Side-chain replacements in a minibinder for a Saponaria officinalis SCP domain protein

The target is an SCP domain-containing protein from Saponaria officinalis. Its site comprises a tyrosine-rich sheet, adjoining loops and helical segments near the N-terminus.

Target sequence: MRLLSLCTFITILSTISFTCRADDIQKQFLDTHNVARSQSRGPSPNLEGHLGFGSPYGENYKYGYGAFGPEQTVNTWISERSDYNHDSNTCKAKSDCSHYTQVVWRNSVYVGCAITYCGAGWPYVACEYYPPGNIPGQSPY

Starting binder, with 79 residues and three helices: SREAMDKIMASLSDPQPVLFLQFIAIMKLIKILAKKELKESDSEEDRKEIRKFYGKLAKEALKAYKARMKKIKEEEAKQ

Backbone model:
Amino acid sequence: MRLLSLCTFITILSTISFTCRADDIQKQFLDTHNVARSQSRGPSPNLEGHLGFGSPYGENYKYGYGAFGPEQTVNTWISERSDYNHDSNTCKAKSDCSHYTQVVWRNSVYVGCAITYCGAGWPYVACEYYPPGNIPGQSPY
Amino acid sequence: SREAMDKIMASLSDPQPVLFLQFIAIMKLIKILAKKELKESDSEEDRKEIRKFYGKLAKEALKAYKARMKKIKEEEAKQ
């Protein structure tokens, strides 16, 4: 069994189990989302969004170099706010604001996330949202 | 397909939407990691073992999700 695969297996099992750690992880994701959402504003007429093909869920994910957990991951997505112009509902050229707009998407009312701490110290995070956000032609707020 | 996903959502008797989305996120991570290891593999023998491992991992995740849902329903029945 490969080292990465073993760590992924252990992390996924602990995320699903009825442990206080799994509940704390979900609370960290949820609380950080809700801080950003409390700061969001109403919609604008111009939209650019990111939509997964054929998926009924909105998605955000992060992986790569660095030691990060739930709060740091969501804060990375929220940091795209600095590139986002709400009045025009646009993102700076050559930038990606789609993680931020999904985090604050008004109509997305449920979120569920998973994190694994395996690999070369690189966490992998996925969050799924329902109803999906980033609908082309619509503003997050 | 969307129709298949709509059936799954409708067939979940009184699901915890957050727990279901968490399960979906876990399955997504399994898929991402399996894809990464298959891409890095040099032989079909290795790819067979990778598919076997991640297939087992997906089955265990589903089993754990079902167990959590059953326990929640049992706790609700006590109240």
């Amino acid at each position: 069994m490969r080292l990465l695969s073993l760590c992924t297996f252990i992390t996924i099992l602990s995320t699903i189990s009825f442990t206080c750690r799994a509940d704390d992880i979900q609370k960290q994701f949820l609380d950080t989302h809700n801080v950003a959402r409390s700061q969001s504003r109403g919609p604008s007429p111009n939209l650019e969004g990111h939509l997964g093909f054929g998926s009924p869920y909105g998605e955000n994910y992060k992986y790569g170099y660095g030691a990060f957990g739930p709060e740091q991951t969501v804060n990375t997505w929220i940091s795209e706010r600095s590139d986002y112009n709400h009045d025009s509902n646009t993102c700076k050229a050559k930038s990606d604001c789609s993680h931020y707009t999904q985090v604050v998407w008004r109509n997305s009312v449920y979120v569920g996330c998973a994190i694994t701490y395996c690999g070369a110290g690189w966490p992998y995070v996925a969050c799924e949202y329902y109803p999906p956000g980033n609908i082309p032609g619509q503003s997050p707020y | 397909s969307r129709e298949a996903m709509d059936k799954i959502m409708a067939s979940l008797s009184d699901p915890q939407p957050v727990l279901f989305l968490q399960f979906i996120a876990i399955m997504k991570l399994i898929k991402i990691l399996a894809k990464k290891e298959l891409k890095e593999s040099d032989s079909e023998e290795d790819r067979k073992e990778i598919r076997k491992f991640y297939g087992k991992l997906a089955k265990e995740a589903l089993k754990a999700y079902k167990a959590r849902m059953k326990k929640i329903k049992e706790e609700e029945a006590k109240q």

All structures and binding effects described here are computed, and none has been tested experimentally. Each design makes replacements in the parent sequence, the best binder so far, and is compared with it.

Design 1 changes V to H at position 18, A to M at 25 and D to E at 46, and is predicted to bind far worse. In the parent, A25 of helix 2 sits against target C113 and A126, while binder V18 only grazes the sheet and D46 has no stable contact. Methionine may be too large for position 25, but the variant cannot be placed reliably and no replacement is isolated.

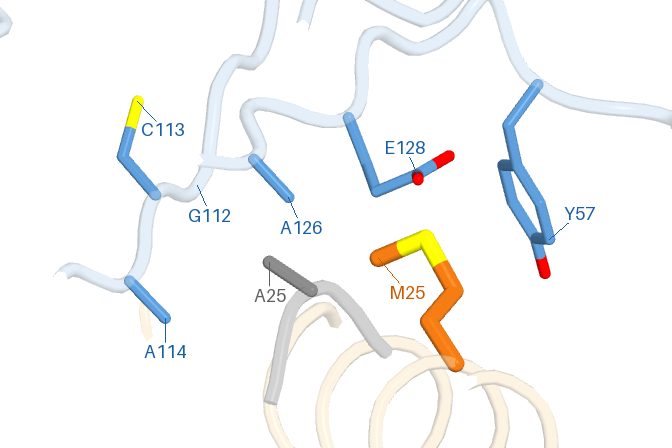
A (gray) to M (orange) at position 25, overlaid on the parent's pose, with target residues including C113 and A126 in blue. The close-ups each come from a single predicted structure, whose polar contacts are dashed; only those that persist from model to model count as bonds in the text.

Design 2, E to T at position 37, is predicted to leave binding essentially unchanged and is not kept. This helix 2 glutamate hydrogen bonds to target S5, whereas threonine only brushes target M1 and L4. The hydrogen bond therefore appears dispensable.

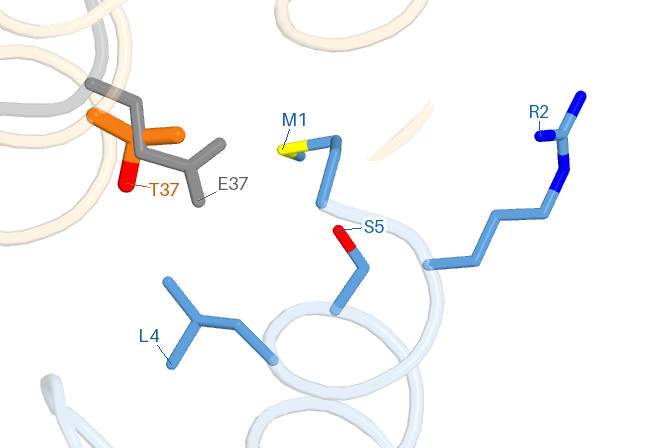
E to T at position 37, with target M1, R2, L4 and S5.

Design 3 combines L to F at position 29, I to R at 50 and A to V at 61, which is predicted to diminish binding. L29 of helix 2 rests on target A114, I115, Y124, V125 and A126, while the two helix 3 positions make little or no contact. The variant's placement is uncertain. A rigid ring may fit this patch poorly, though the other replacements could contribute.

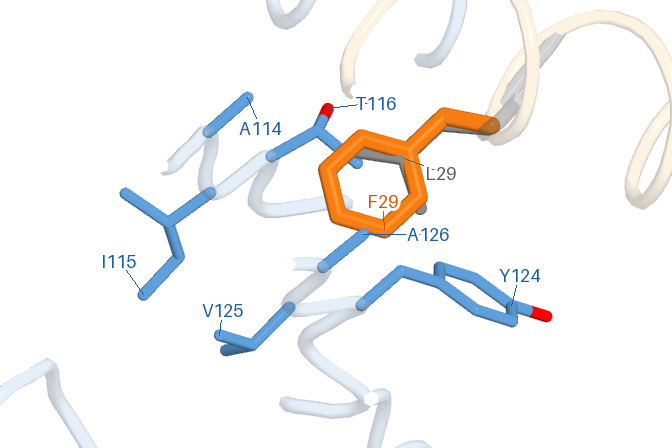
L to F at position 29, with target A114, I115, Y124 and A126.

In design 4, I to Y at position 72 makes no appreciable difference to predicted binding, and the parent stands. Neither side chain engages the target steadily from this end of helix 3, consistent with a position outside the interface.

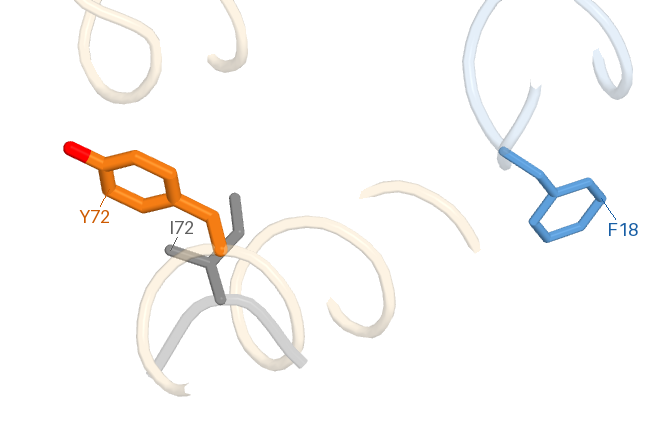
I to Y at position 72, with target F18.

Design 5 carries only L to W at position 29 and is predicted to bind far worse. Leucine fits the hydrophobic patch around target A114 and Y124, but tryptophan yields no dependable complex. This single replacement suggests that the space between helix and sheet cannot hold a bulky ring.

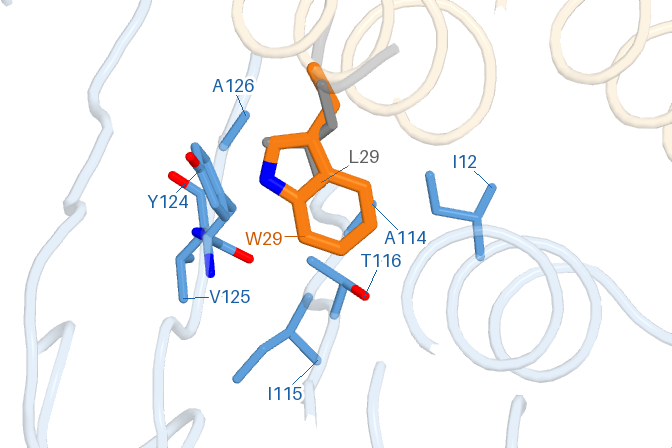
L to W at position 29, with target I12, A114, Y124 and A126.

Design 6 changes I to L at position 24, L to I at 29 and L to M at 33, a set predicted to boost binding. These helix 2 positions largely keep their partners: L24 meets target Y57 and E128, M33 meets target T8 and Y124, and I29 stays on its patch but loses target I115. Binder K36 also gains contact with target W122, and binder E37 forms a salt bridge with target R2. Reshaping hydrophobic side chains at similar size may refine the fit, although the credit cannot be divided. This design becomes the parent sequence.

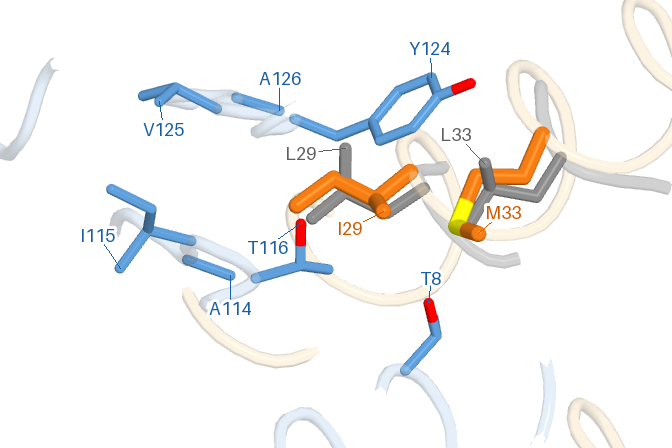
L to I at position 29 and L to M at 33, with target T8, A114, Y124 and A126.

Design 7, I to L at position 32, is predicted to bind better. Both side chains reach from helix 2 to target Y61, Y63 and Y124, and binder I26 and I29 now also touch target T15 and I115, respectively. Leucine branches farther from the backbone and favors helices, so it may settle more comfortably among the tyrosine rings. The replacement is carried forward.

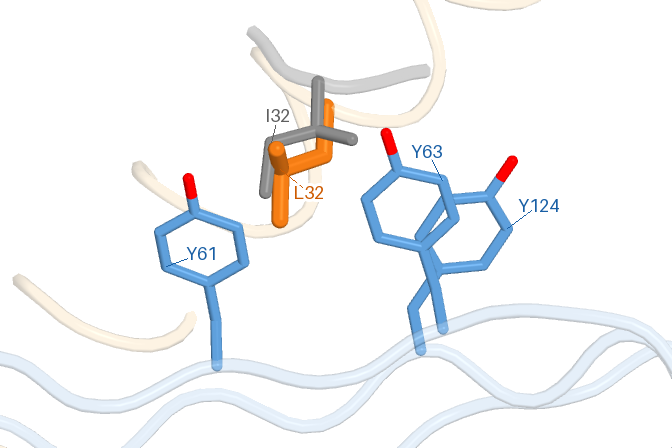
I to L at position 32, with target Y61, Y63 and Y124.

Design 8 makes the replacements L to A at position 19, Y to D at 54 and E to L at 60, and is predicted to diminish binding sharply. In the parent, L19 of helix 2 lies against target F18; on helix 3, E60 skims target L13 and I16, and Y54 has no lasting contact. No reliable complex emerges. Alanine may leave target F18 uncovered, or aspartate may destabilize the binder's own fold.

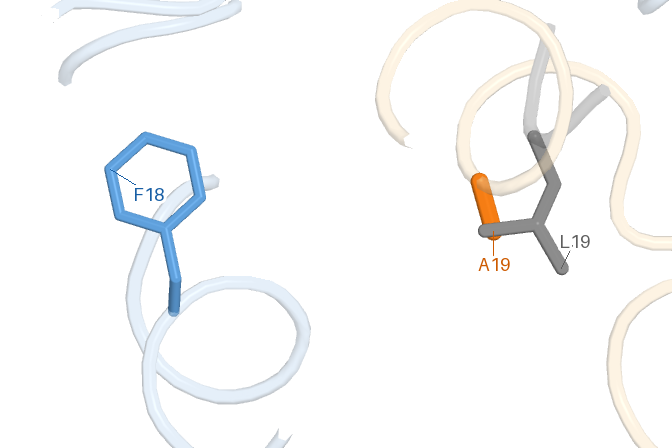
L to A at position 19, with target F18.

With I to L at position 29, E to A at 37 and E to D at 49, design 9 is predicted to bind worse. Leucine reaches the same target residues as isoleucine, position 49 stays off the interface, and alanine removes the salt bridge to target R2. Either that loss or the altered shape at 29 could be responsible, although glutamate at 37 is dispensable in the starting binder.

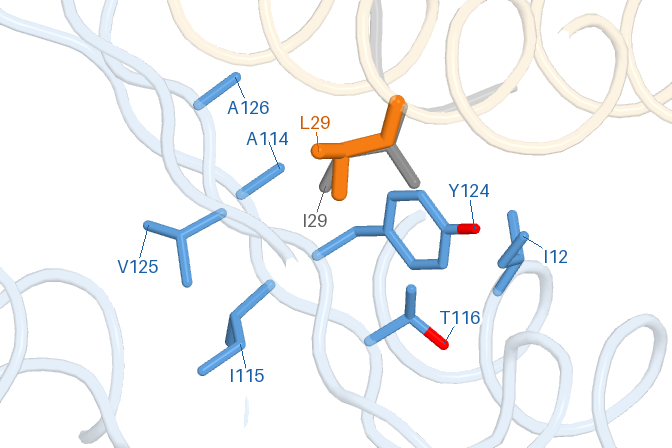
I to L at position 29, with target A114, I115, Y124 and V125.

Design 10, E to K at position 44, is predicted to bind about as well as the parent and is not adopted. Neither residue at this helix 3 position holds a target contact, which probably explains why reversing the charge matters so little.

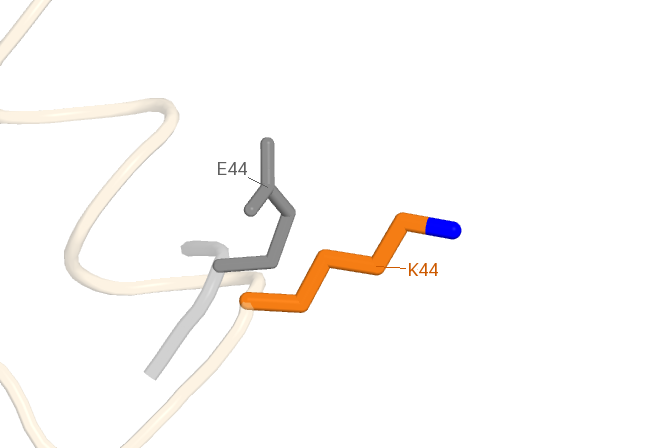
E to K at position 44, with no target residue near enough to draw.

Design 11 changes M to F at position 5, P to K at 17 and I to T at 26, and is predicted to boost binding greatly. M5 has no stable contact in the parent, whereas F5 lies against target P56, Y57 and Y130. Also on helix 1, R2 gains target P56 and P132, and M9 gains target Y130. On helix 2, K17 keeps the contact with target Y110, T26 keeps target I16 but loses T15, and binder F20 and L21 leave target Y57. A phenyl ring suits proline and tyrosine surfaces and may help recruit helix 1, but its share is not isolated. All three replacements enter the parent sequence.

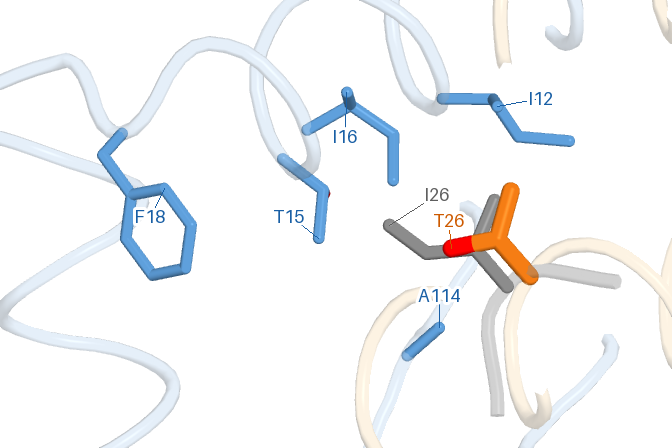
I to T at position 26, with target I12, T15, I16, F18 and A114.

In design 12, L to F at position 19 leaves predicted binding about level, so the parent is retained. Both side chains touch target F18, and an aromatic partner apparently offers little beyond what leucine supplies.

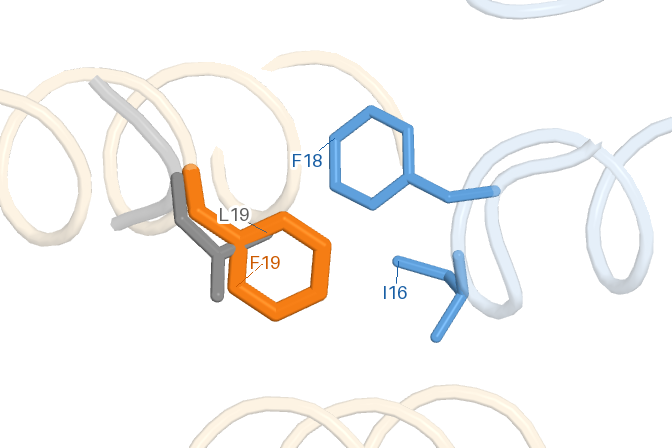
L to F at position 19, with target I16 and F18.

Design 13 introduces A to Y at position 25, E to Y at 40 and E to V at 60, and is predicted to bind much worse. The parent's A25 nestles against target C113, A114 and A126, while the other two positions make little or no contact. The variant has no trustworthy placement. As with methionine, crowding at 25 is the likely cause, though neither replacement is tested alone.

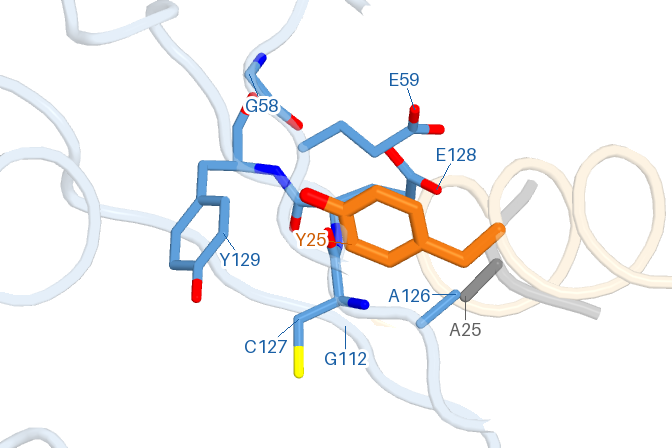
A to Y at position 25, overlaid on the parent's pose, with target E59, G112, A126 and E128.

Design 14, with F to M at position 5, K to R at 17 and M to L at 33, is predicted to diminish binding. M5 still reaches target P56, Y57 and Y130, L33 still meets target T8 and Y124, and R17 adds a hydrogen bond to target Y110. The contacts do not explain the decline.

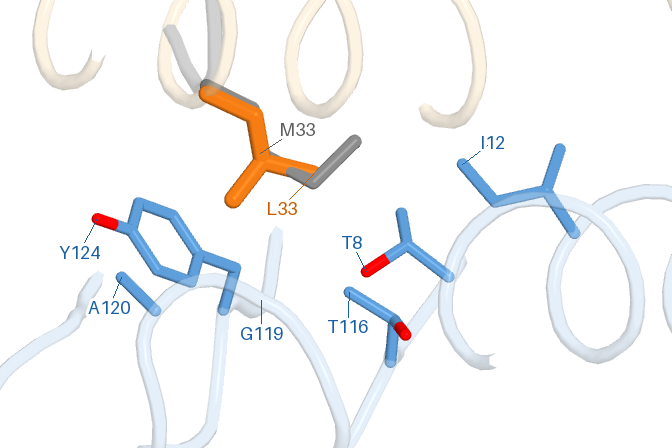
M to L at position 33, with target T8, I12, T116 and Y124.

Design 15 changes L to S at position 21, L to W at 32 and M to I at 33, and predicted binding falls steeply. In the parent's helix 2, L21 covers target Y110, V111, E128 and Y130, while binder L32 and M33 both contact target Y124. The variant cannot be positioned with confidence. Serine would give up hydrophobic surface and tryptophan could crowd the tyrosines, but the three effects cannot be separated.

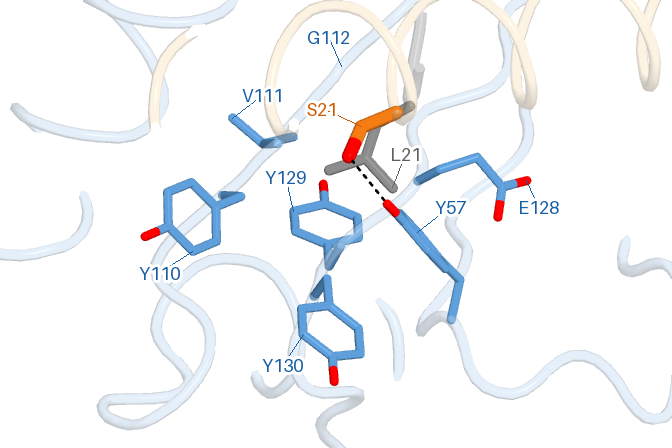
L to S at position 21, with target Y110, V111, E128 and Y130.

Design 16 combines R to M at position 2, M to N at 9 and E to Y at 40, and is predicted to bind worse. M2 keeps target P56 but loses P132. N9 retains target Y130 and hydrogen bonds to target Y57, yet binder F5 loses target Y130; position 40 remains uninvolved. Looser packing of helix 1 may outweigh the new bond.

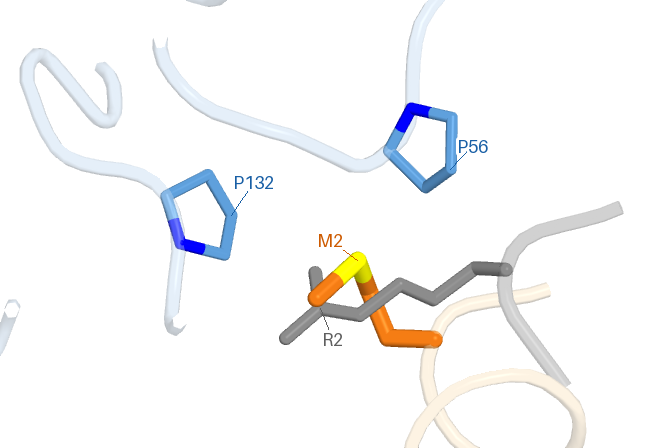
R to M at position 2, with target P56 and P132.

Design 11, which also carries the replacements of designs 6 and 7, is the best overall and is predicted to bind far better than the starting binder, with a confidently modeled interface.

Final sequence: SREAFDKIMASLSDPQKVLFLQFLATMKIIKLMAKKELKESDSEEDRKEIRKFYGKLAKEALKAYKARMKKIKEEEAKQ

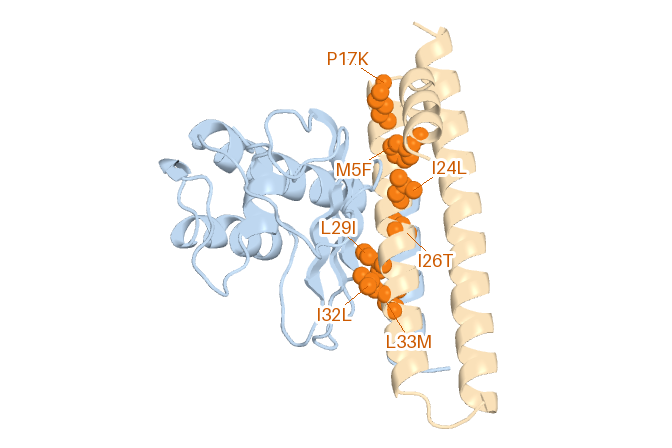
The final complex, with the target pale blue, the binder pale orange and side chains that differ from the start as orange spheres.

Against this target, the predictions favor a helix 2 that meets the sheet with closely fitted aliphatic side chains: leucine at 21, a small alanine at 25, isoleucine at 29 and leucine at 32 among the target's tyrosines. Binder L24 and M33 extend this face, and K28 pairs with target E59. The favored design also brings R2, F5 and M9 of helix 1 onto the surface around target P56 and Y130, and has K17 by target Y110 and T26 by target I16. Leucine or phenylalanine serves at 19, while binder F53, L57 and A64 cover the target's hydrophobic N-terminal region. Of the retained replacements, only leucine at 32 is supported in isolation.

The predictions disfavor a bulky ring at 29 and, on evidence from combined replacements, large residues at 25 or 32 and small ones at 19 or 21. The single replacements tried at the peripheral positions 37, 44 and 72 bring no predicted gain.